# Shaping a Helical Minibinder Against a Bacterial Tail Terminator

The binder covers a surface of a bacterial tail terminator protein where a helix runs into a loop and neighbouring strands. The helix presents arginines, glutamines and leucines, while the loop and strands offer phenylalanines and accessible backbone groups. All structures and binding effects described here come from computational prediction, not from experiments.

Target sequence: MSQIGSALRTFALSSSAIDDAIGDRMSPGHRPQGEPGDGAAVTYQIITSTPDESLTGDARHETARIQFDVYDNDEDNADAVARQLRLRLLQAFGTLPVSDADDAAELFVTGVSTAGGVRHSSNQAPIDASDDWLYRVGFDLTVSFNPPS

Starting binder, 74 residues: SSEKSYSELSKDEKELFKEFKKTLKDFFEKYKDEYPALFDDGLEEALKIEDVEELHEFVNKLMEKVREEEREKQ

The predicted pose of the binder on its target:
């Protein structure tokens, strides 16, 4: 799990609006957590990353493109949660801890930009009908940051 | 992009937007001595912005100046 993904998750879930909408159902990878009836769930994936492997006197730079997907059986709710999540994540500037631990490592975000548009789709997975996630609303962000020291 | 302004946001989104402006105030105060261009160009103009996308774009431009100053220190 990347530190930037973990930091953005921690930042998102520290908002009471986001916590109310998805609880802790925000996870890396392709599989949303919980059951469709529990409310919306979010996945995120690092699509590209340019890590700076040299730290000798250089400005520390990484730029990542990160895909977020919101899953719900109610398309209007998935859309509303995606809008709220995107608005929250666009605020992620400055020092962010990578987790909610008291002495978590910190990284520094220098930019967040929308990459592409909002996507709407139906879930086509061959899953038990009672467990189907019917709607997915997704968006990508590009995030520029200095990794933890 | 969406043409949403502050008046078109839901209650929860309005709270997030107010939180954003408070966070920017704290950020500018924390970093004003380290990045004087943020202070000179800054906070008063950001607080006047009532469009979410415009505020975000303004902040990204300031953070680009931070990145440029960091590169010049190297």
């Amino acid at each position: 799990m990347s530190q930037i993904g973990s930091a953005l998750r921690t930042f998102a879930l520290s908002s009471s609006a986001i916590d109310d909408a998805i609880g802790d159902r925000m996870s890396p990878g392709h599989r949303p957590q919980g059951e469709p009836g529990d409310g919306a769930a979010v996945t995120y994936q690092i699509i590209t990353s340019t890590p700076d492997e040299s730290l000798t006197g250089d400005a520390r730079h990484e730029t990542a493109r990160i895909q977020f997907d919101v899953y719900d059986n109610d398309e209007d709710n998935a859309d509303a949660v995606a809008r709220q999540l995107r608005l929250r994540l666009l605020q992620a500037f400055g020092t962010l801890p990578v987790s909610d631990a008291d002495d978590a490592a910190e990284l520094f975000v220098t930019g967040v930009s929308t990459a592409g548009g909002v996507r709407h789709s139906s879930n086509q997975a061959p899953i038990d009908a009672s467990d189907d996630w019917l709607y997915r609303v997704g968006f990508d962000l590009t995030v520029s940051f200095n990794p933890p020291s | 992009s969406s043409e949403k302004s502050y008046s078109e946001l839901s209650k929860d989104e309005k709270e997030l937007f107010k939180e954003f402006k408070k966070t920017l105030k704290d950020f500018f105060e924390k970093y004003k001595d380290e990045y004087p261009a943020l202070f000179d160009d800054g906070l008063e103009e950001a607080l006047k912005i009532e469009d979410v996308e415009e505020l975000h774009e303004f902040v990204n431009k300031l953070m680009e100046k931070v990145r440029e100053e960091e590169r010049e220190k190297q």

At the start, the binder's Glu13, Glu19 and Glu53 form salt bridges with the target's Arg83, Arg88 and Arg86, respectively. Nonpolar side chains from binder helices 1 and 3 cover target Leu87, Phe93 and Phe108. Each round alters the parent sequence, meaning the best design so far, and is judged against it.

## Round 1: E13Q, E53Q, E70K

With E13Q, E53Q and E70K, the design ranks worse. Neutral glutamines replace the binder's salt-bridge partners for target Arg83 and Arg86, whereas binder Glu70 has no stable contact to lose. The variant cannot be placed reliably. Lost charge pairing is a plausible cause, although no change is tested alone.

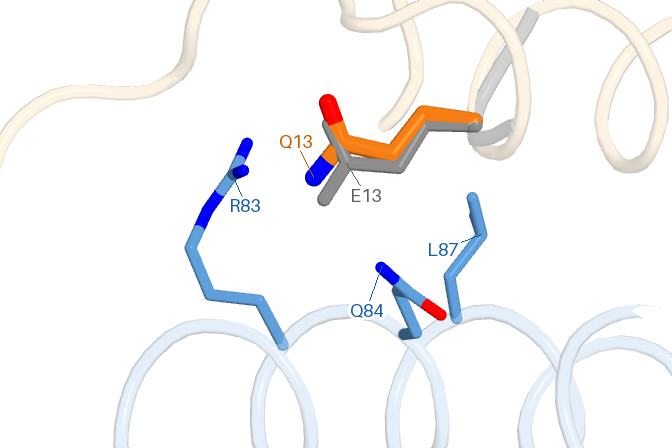
E13Q laid onto the parent's pose, with the old side chain gray, the new one orange, and target Arg83, Gln84 and Leu87 blue. Only one of the repeated predictions is pictured each time, with dashes for its possible hydrogen bonds; the description keeps to bonds found in a majority of the models.

## Round 2: F27K

F27K gives a far better predicted binder and is carried forward. In helix 1, the binder's Phe27 rests against target Gly94 and Phe108. Lysine instead lies against target Phe93 and hydrogen-bonds to the backbone of Phe93 and Thr95. Its flexible hydrocarbon stem and amino tip probably suit a site where an aromatic ring adjoins exposed carbonyls. Elsewhere, binder Glu19 gains a hydrogen bond to target Ser15.

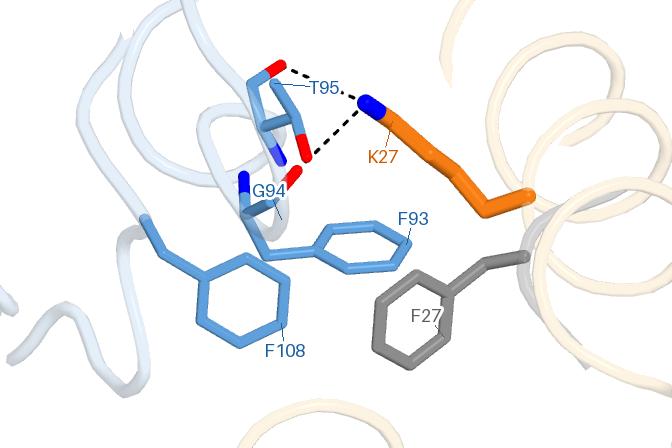
F27K beside target Phe93, Gly94, Thr95 and Phe108.

## Round 3: D12E, L16F, E53V, E64Q

The combination of D12E, L16F, E53V and E64Q ranks far worse. In the parent, Leu16 sits among target Ala17, Gln84 and Leu87, Asp12 meets target Gln84, and Glu64 only grazes target Thr110. No dependable complex emerges for the variant. Phenylalanine may crowd the leucine's niche, and valine cannot keep the salt bridge to target Arg86.

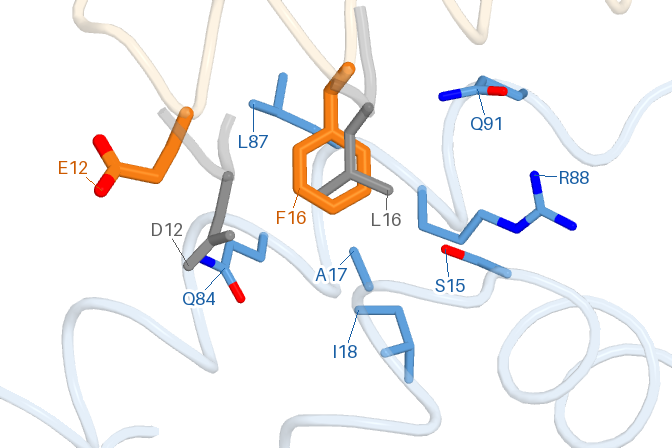
L16F and D12E near target Ala17, Gln84, Leu87 and Gln91.

## Round 4: F20V, V66F

Pairing F20V with V66F yields a far poorer predicted binder, whose position on the target is uncertain. The parent's Phe20 lies against target Gln91, and its Val66, in helix 3, against target Phe108. Shrinking the first could leave a gap, while enlarging the second could cause a clash.

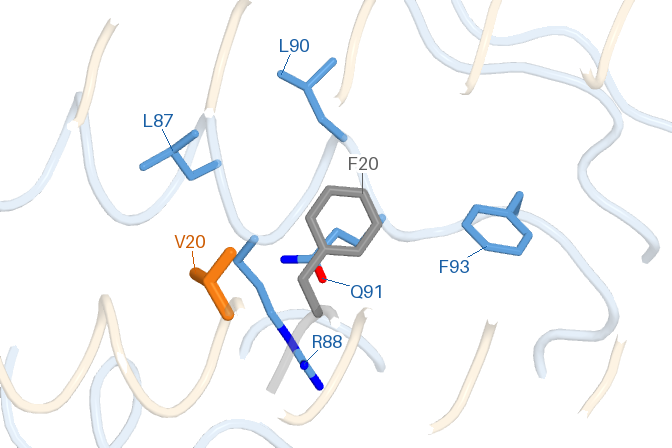
F20V with target Leu87, Leu90, Gln91 and Phe93.

## Round 5: L16M, E19D, F20I, V59M

L16M, E19D, F20I and V59M together rank far worse. Three changes fall where binder helix 1 meets the target helix, and the fourth alters a contact with target Phe93. Aspartate keeps the charge of binder Glu19 but may be too short to reach target Ser15 and Arg88. Without a trustworthy model of the complex, this remains conjecture.

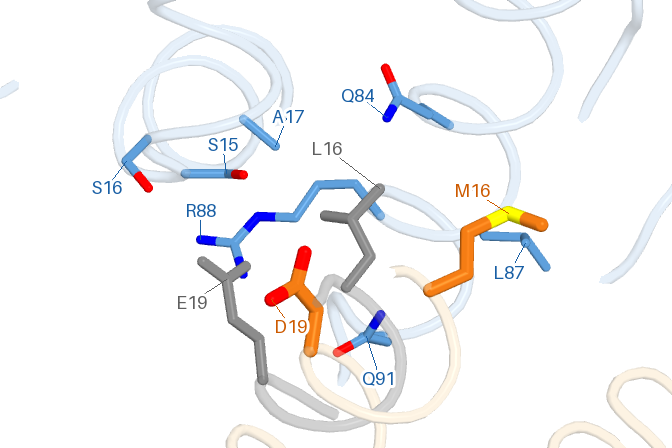
L16M and E19D facing target Ser15, Ala17, Leu87 and Arg88.

## Round 6: D12N, F20L, K27E, E53R

After D12N, F20L, K27E and E53R, the design is a far poorer predicted binder and has no well-defined placement. Glutamate at binder position 27 cannot donate lysine's hydrogen bonds to the target backbone, and arginine at 53 would confront target Arg86 with a like charge. Either reversal could be responsible, as could disturbed packing against target Gln84 and Gln91.

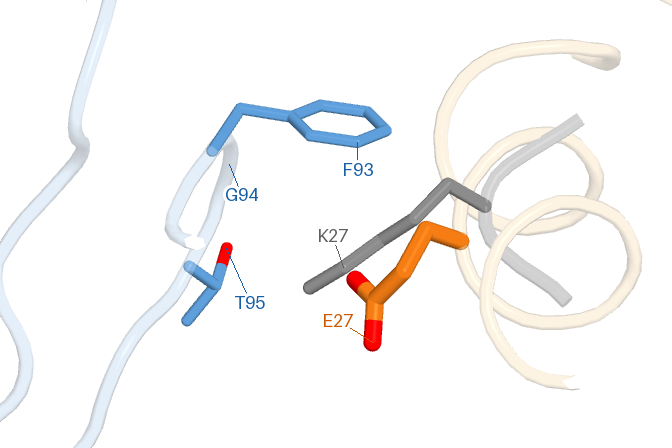
K27E superposed on the parent's pose, beside target Phe93, Gly94 and Thr95.

## Round 7: E19D, F20M, K30Q

The variant carrying E19D, F20M and K30Q ranks far worse and cannot be positioned with confidence. The parent's Lys30 merely brushes target Thr95. Suspicion therefore falls more on the shortened acid opposite target Arg88 and the missing ring against target Gln91, though their effects are not separated.

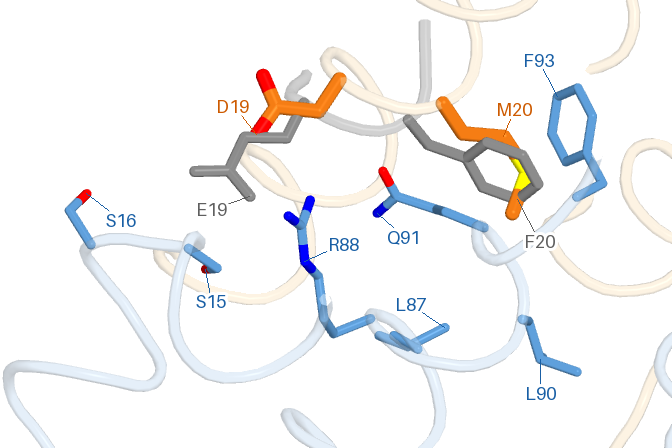
E19D and F20M near target Ser15, Arg88, Leu90 and Gln91.

## Round 8: Y31L, D40E, H56N

Y31L, D40E and H56N produce a better predicted binder, which becomes the parent sequence. Binder Leu31 gives up the tyrosine's hydrogen bonds to target Thr95 and nestles against target Phe93 and Phe108, a plausible home for an aliphatic group. Binder Asn56 preserves the histidine's contact with target Leu90 and its hydrogen bond to the Val112 backbone. Position 40, in helix 2, makes no lasting contact in either form.

The surroundings also adjust. Binder Phe28 reaches target Phe93 and binder Asn60 bonds to target Ser113, while binder Lys27 loses its bond to target Thr95. The gain cannot be assigned to one change.

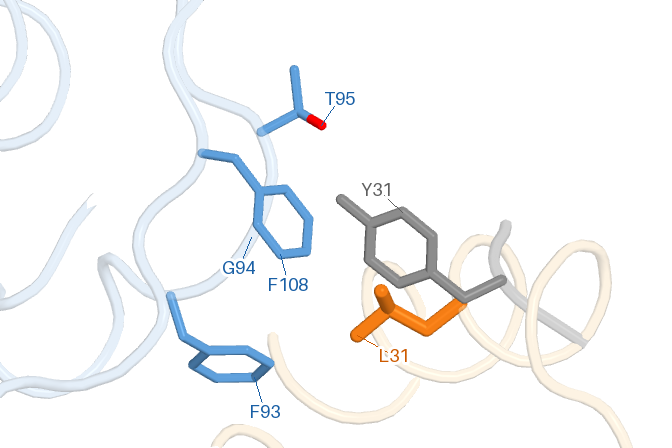
Y31L among target Phe93, Gly94, Thr95 and Phe108.

## Round 9: K4M, R71I

With K4M and R71I, the design ranks better, and both changes are kept. Met4, in the binder's opening loop, lightly touches target Arg83 and Arg86, where the parent's lysine has no persistent contact. Binder Ile71 drops a marginal contact with target Thr56, and the backbone of binder Leu16 regains a hydrogen bond to target Gln91. These small differences explain little, although removing a positive charge near the target's arginines may help.

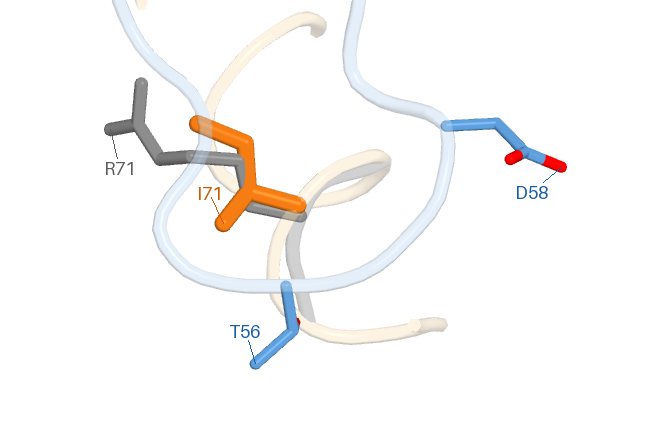
R71I with target Thr56 and Asp58.

## Round 10: L16M, E19D, F20A

L16M, E19D and F20A make a poorer predicted binder. Binder Met16 retains target Gln84 and Leu87 but loses Ala17 and the backbone bond to Gln91. Binder Asp19 holds neither target Ser15 nor Arg88, supporting the idea that reach matters as well as charge. Binder Ala20 still meets target Gln91 but no longer Leu90. Binder Thr23 shifts from target Gln91 to Phe11 and Arg88, apparently without making up the loss.

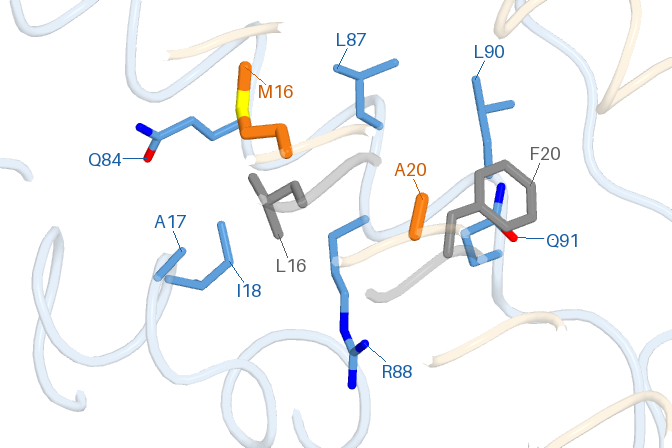
L16M and F20A beside target Ala17, Gln84, Leu87, Leu90 and Gln91.

## Round 11: E13D, L16G, E19K, F28W

Introducing E13D, L16G, E19K and F28W leaves the design ranking far worse, with no convincing bound arrangement. All four alter contacts in binder helix 1. Glycine removes the leucine's packing and tends to destabilize helices, while lysine would repel target Arg88. The shorter acid opposite target Arg83 and the larger ring against target Phe93 may also contribute.

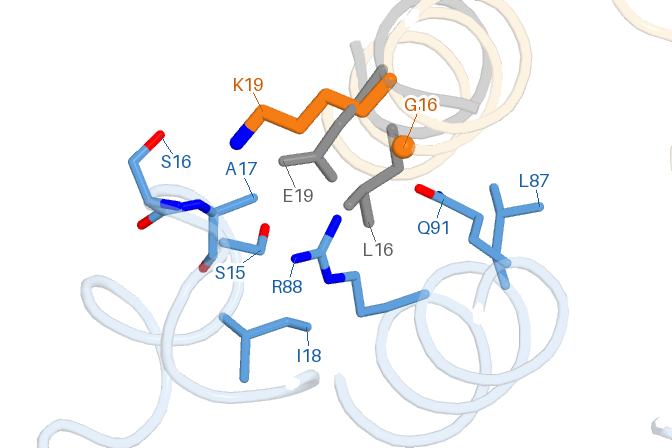
L16G and E19K overlaid on the parent's pose, near target Ser15, Ala17, Leu87 and Arg88.

## Round 12: R67F

R67F alone ranks worse. Late in binder helix 3, phenylalanine keeps the arginine's contact with target His61 and adds Thr110 and Asn146. Across the interface, however, binder Thr23 and Leu31 lose their packing against target Gln91 and Phe108, respectively. The local gain may come at the expense of how helix 1 is seated.

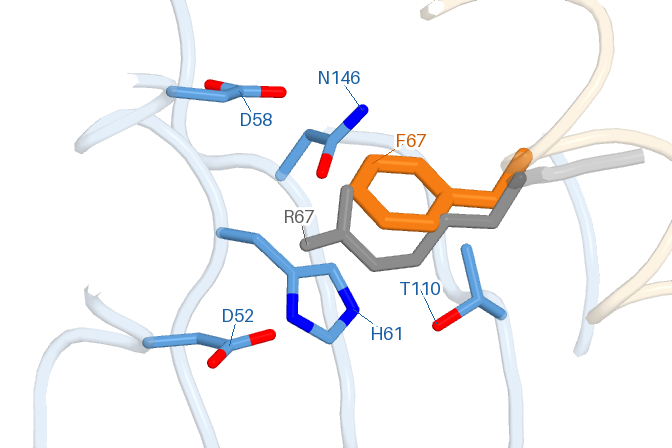
R67F near target His61, Thr110 and Asn146.

## Round 13: E19R

The single change E19R results in a far poorer predicted binder. The parent's Glu19 hydrogen-bonds to target Ser15 and pairs with target Arg88, whereas the variant has no reliable placement. Arginine probably turns that attraction into repulsion while adding bulk. Here the loss can be traced to position 19 itself.

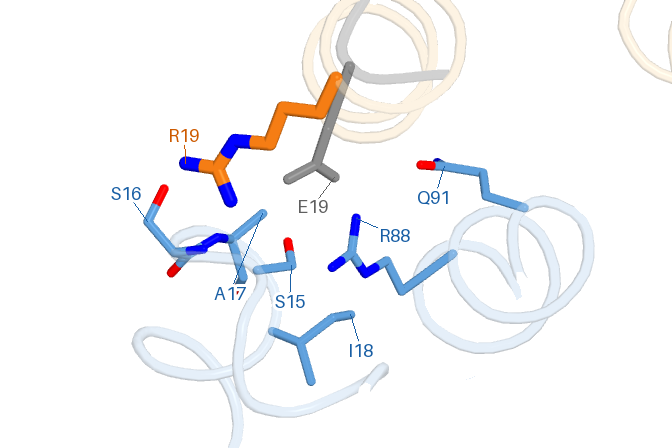
E19R laid onto the parent's pose, with target Ser15, Arg88 and Gln91.

## Round 14: E15K, L24I, R67F, E70R

E15K, L24I, R67F and E70R together rank better, and all enter the parent sequence. Unlike the glutamate it replaces, binder Arg70 engages the target, lying along Phe108 and hydrogen-bonding to Asn146. Binder Phe67 touches target His61 and Thr110, binder Ile24 keeps the contact with target Phe93, and position 15 remains without a regular partner. Binder Glu19 also gains a bond to target Gln91.

Because R67F alone ranks worse, its companions presumably offset it or alter its setting. Arg70 is the most visible candidate, but its effect is not isolated.

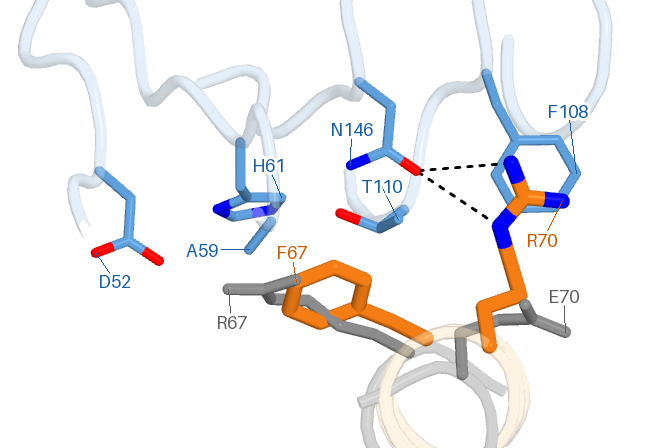
R67F and E70R beside target His61, Phe108, Thr110 and Asn146.

## Round 15: E19Y, K27M, L31F

Combining E19Y, K27M and L31F gives a design that ranks far worse, with its binding geometry unresolved. Tyrosine removes the charge that pairs with target Arg88, and methionine cannot reproduce lysine's hydrogen bonds to the backbone of target Gln91 and Phe93. Losing both polar anchors is a likely explanation, though a ring at binder position 31 might also crowd target Phe108.

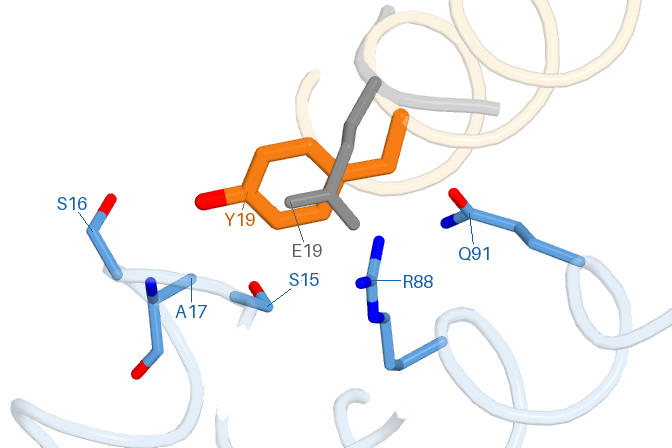
E19Y superposed on the parent's pose, near target Ser15, Arg88 and Gln91.

## Round 16: F20S

The F20S variant is a poorer predicted binder. Serine trades the ring's packing against target Leu90 and Gln91 for a hydrogen bond to Gln91. Binder Lys15 gains a salt bridge with target Asp20, but binder Asp12, Glu13 and Leu16 lose interactions along the target helix. The new polar contacts seem not to replace the broad surface of phenylalanine.

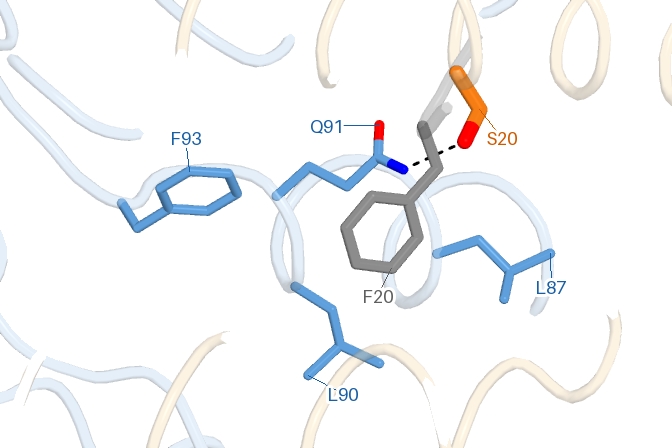
F20S among target Leu87, Leu90, Gln91 and Phe93.

## Round 17: L16F, E19Q, L31I, R70K

L16F, E19Q, L31I and R70K rank far worse as a set, and no credible complex is obtained. The parent's Leu16 is surrounded by target Ala17, Gln84, Leu87 and Arg88, where a ring may not fit, and glutamine forfeits the salt bridge to Arg88. The two milder changes could also disturb packing around target Phe108.

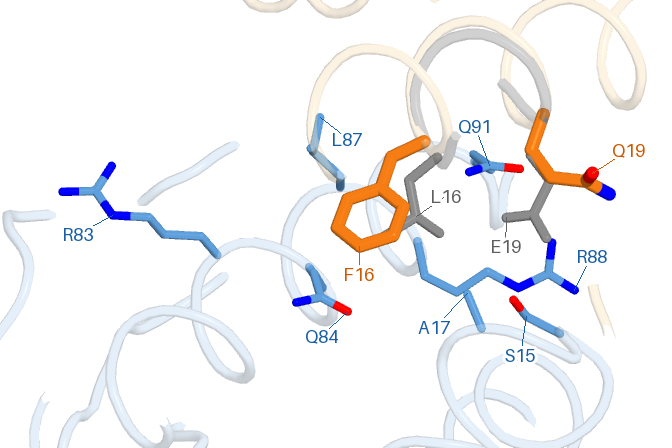
L16F and E19Q facing target Ser15, Ala17, Gln84, Leu87 and Arg88.

## The final design and what the target favors

The best design comes from round 14 and is a far better predicted binder than the start. It carries K4M, E15K, L24I, F27K, Y31L, D40E, H56N, R67F, E70R and R71I, and its interface is modelled with confidence.

Final sequence: SSEMSYSELSKDEKKLFKEFKKTIKDKFEKLKDEYPALFEDGLEEALKIEDVEELNEFVNKLMEKVFEERIEKQ

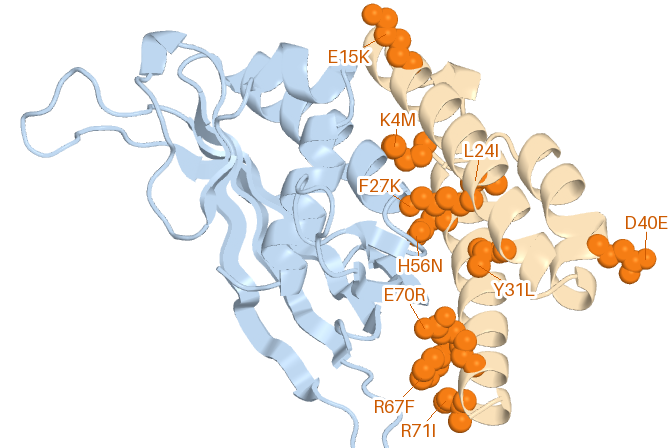
The final complex, with the target pale blue, the binder pale orange and side chains that differ from the start as orange spheres.

Along the target helix, the predictions favor acids flanking a nonpolar centre. Binder Glu19 and Glu53 pair with target Arg88 and Arg86, and binder Glu13 lies against target Arg83. Between them, binder Leu16 and Val52 cover target Leu87, while binder Phe20 covers target Leu90 and Gln91.

At the target loop, the clearest preference is for lysine at binder position 27, combining backbone hydrogen bonds with packing against target Phe93. That ring and target Phe108 are surrounded by hydrophobic binder residues at 24, 28, 31, 59, 63 and 66. On the strands, the favored design uses Asn56 and Asn60 to bond to the backbone of target Val112, and Arg70 to reach target Asn146, although none is tested alone.

The predictions argue against arginine at binder position 19 and serine at 20. Less directly, combined changes warn against shortening or neutralizing Glu19, replacing Leu16 or Phe20 with other nonpolar residues, and giving up Lys27 or Glu53. Added aromatic bulk, as at position 67, is not favored merely because it touches more of the target.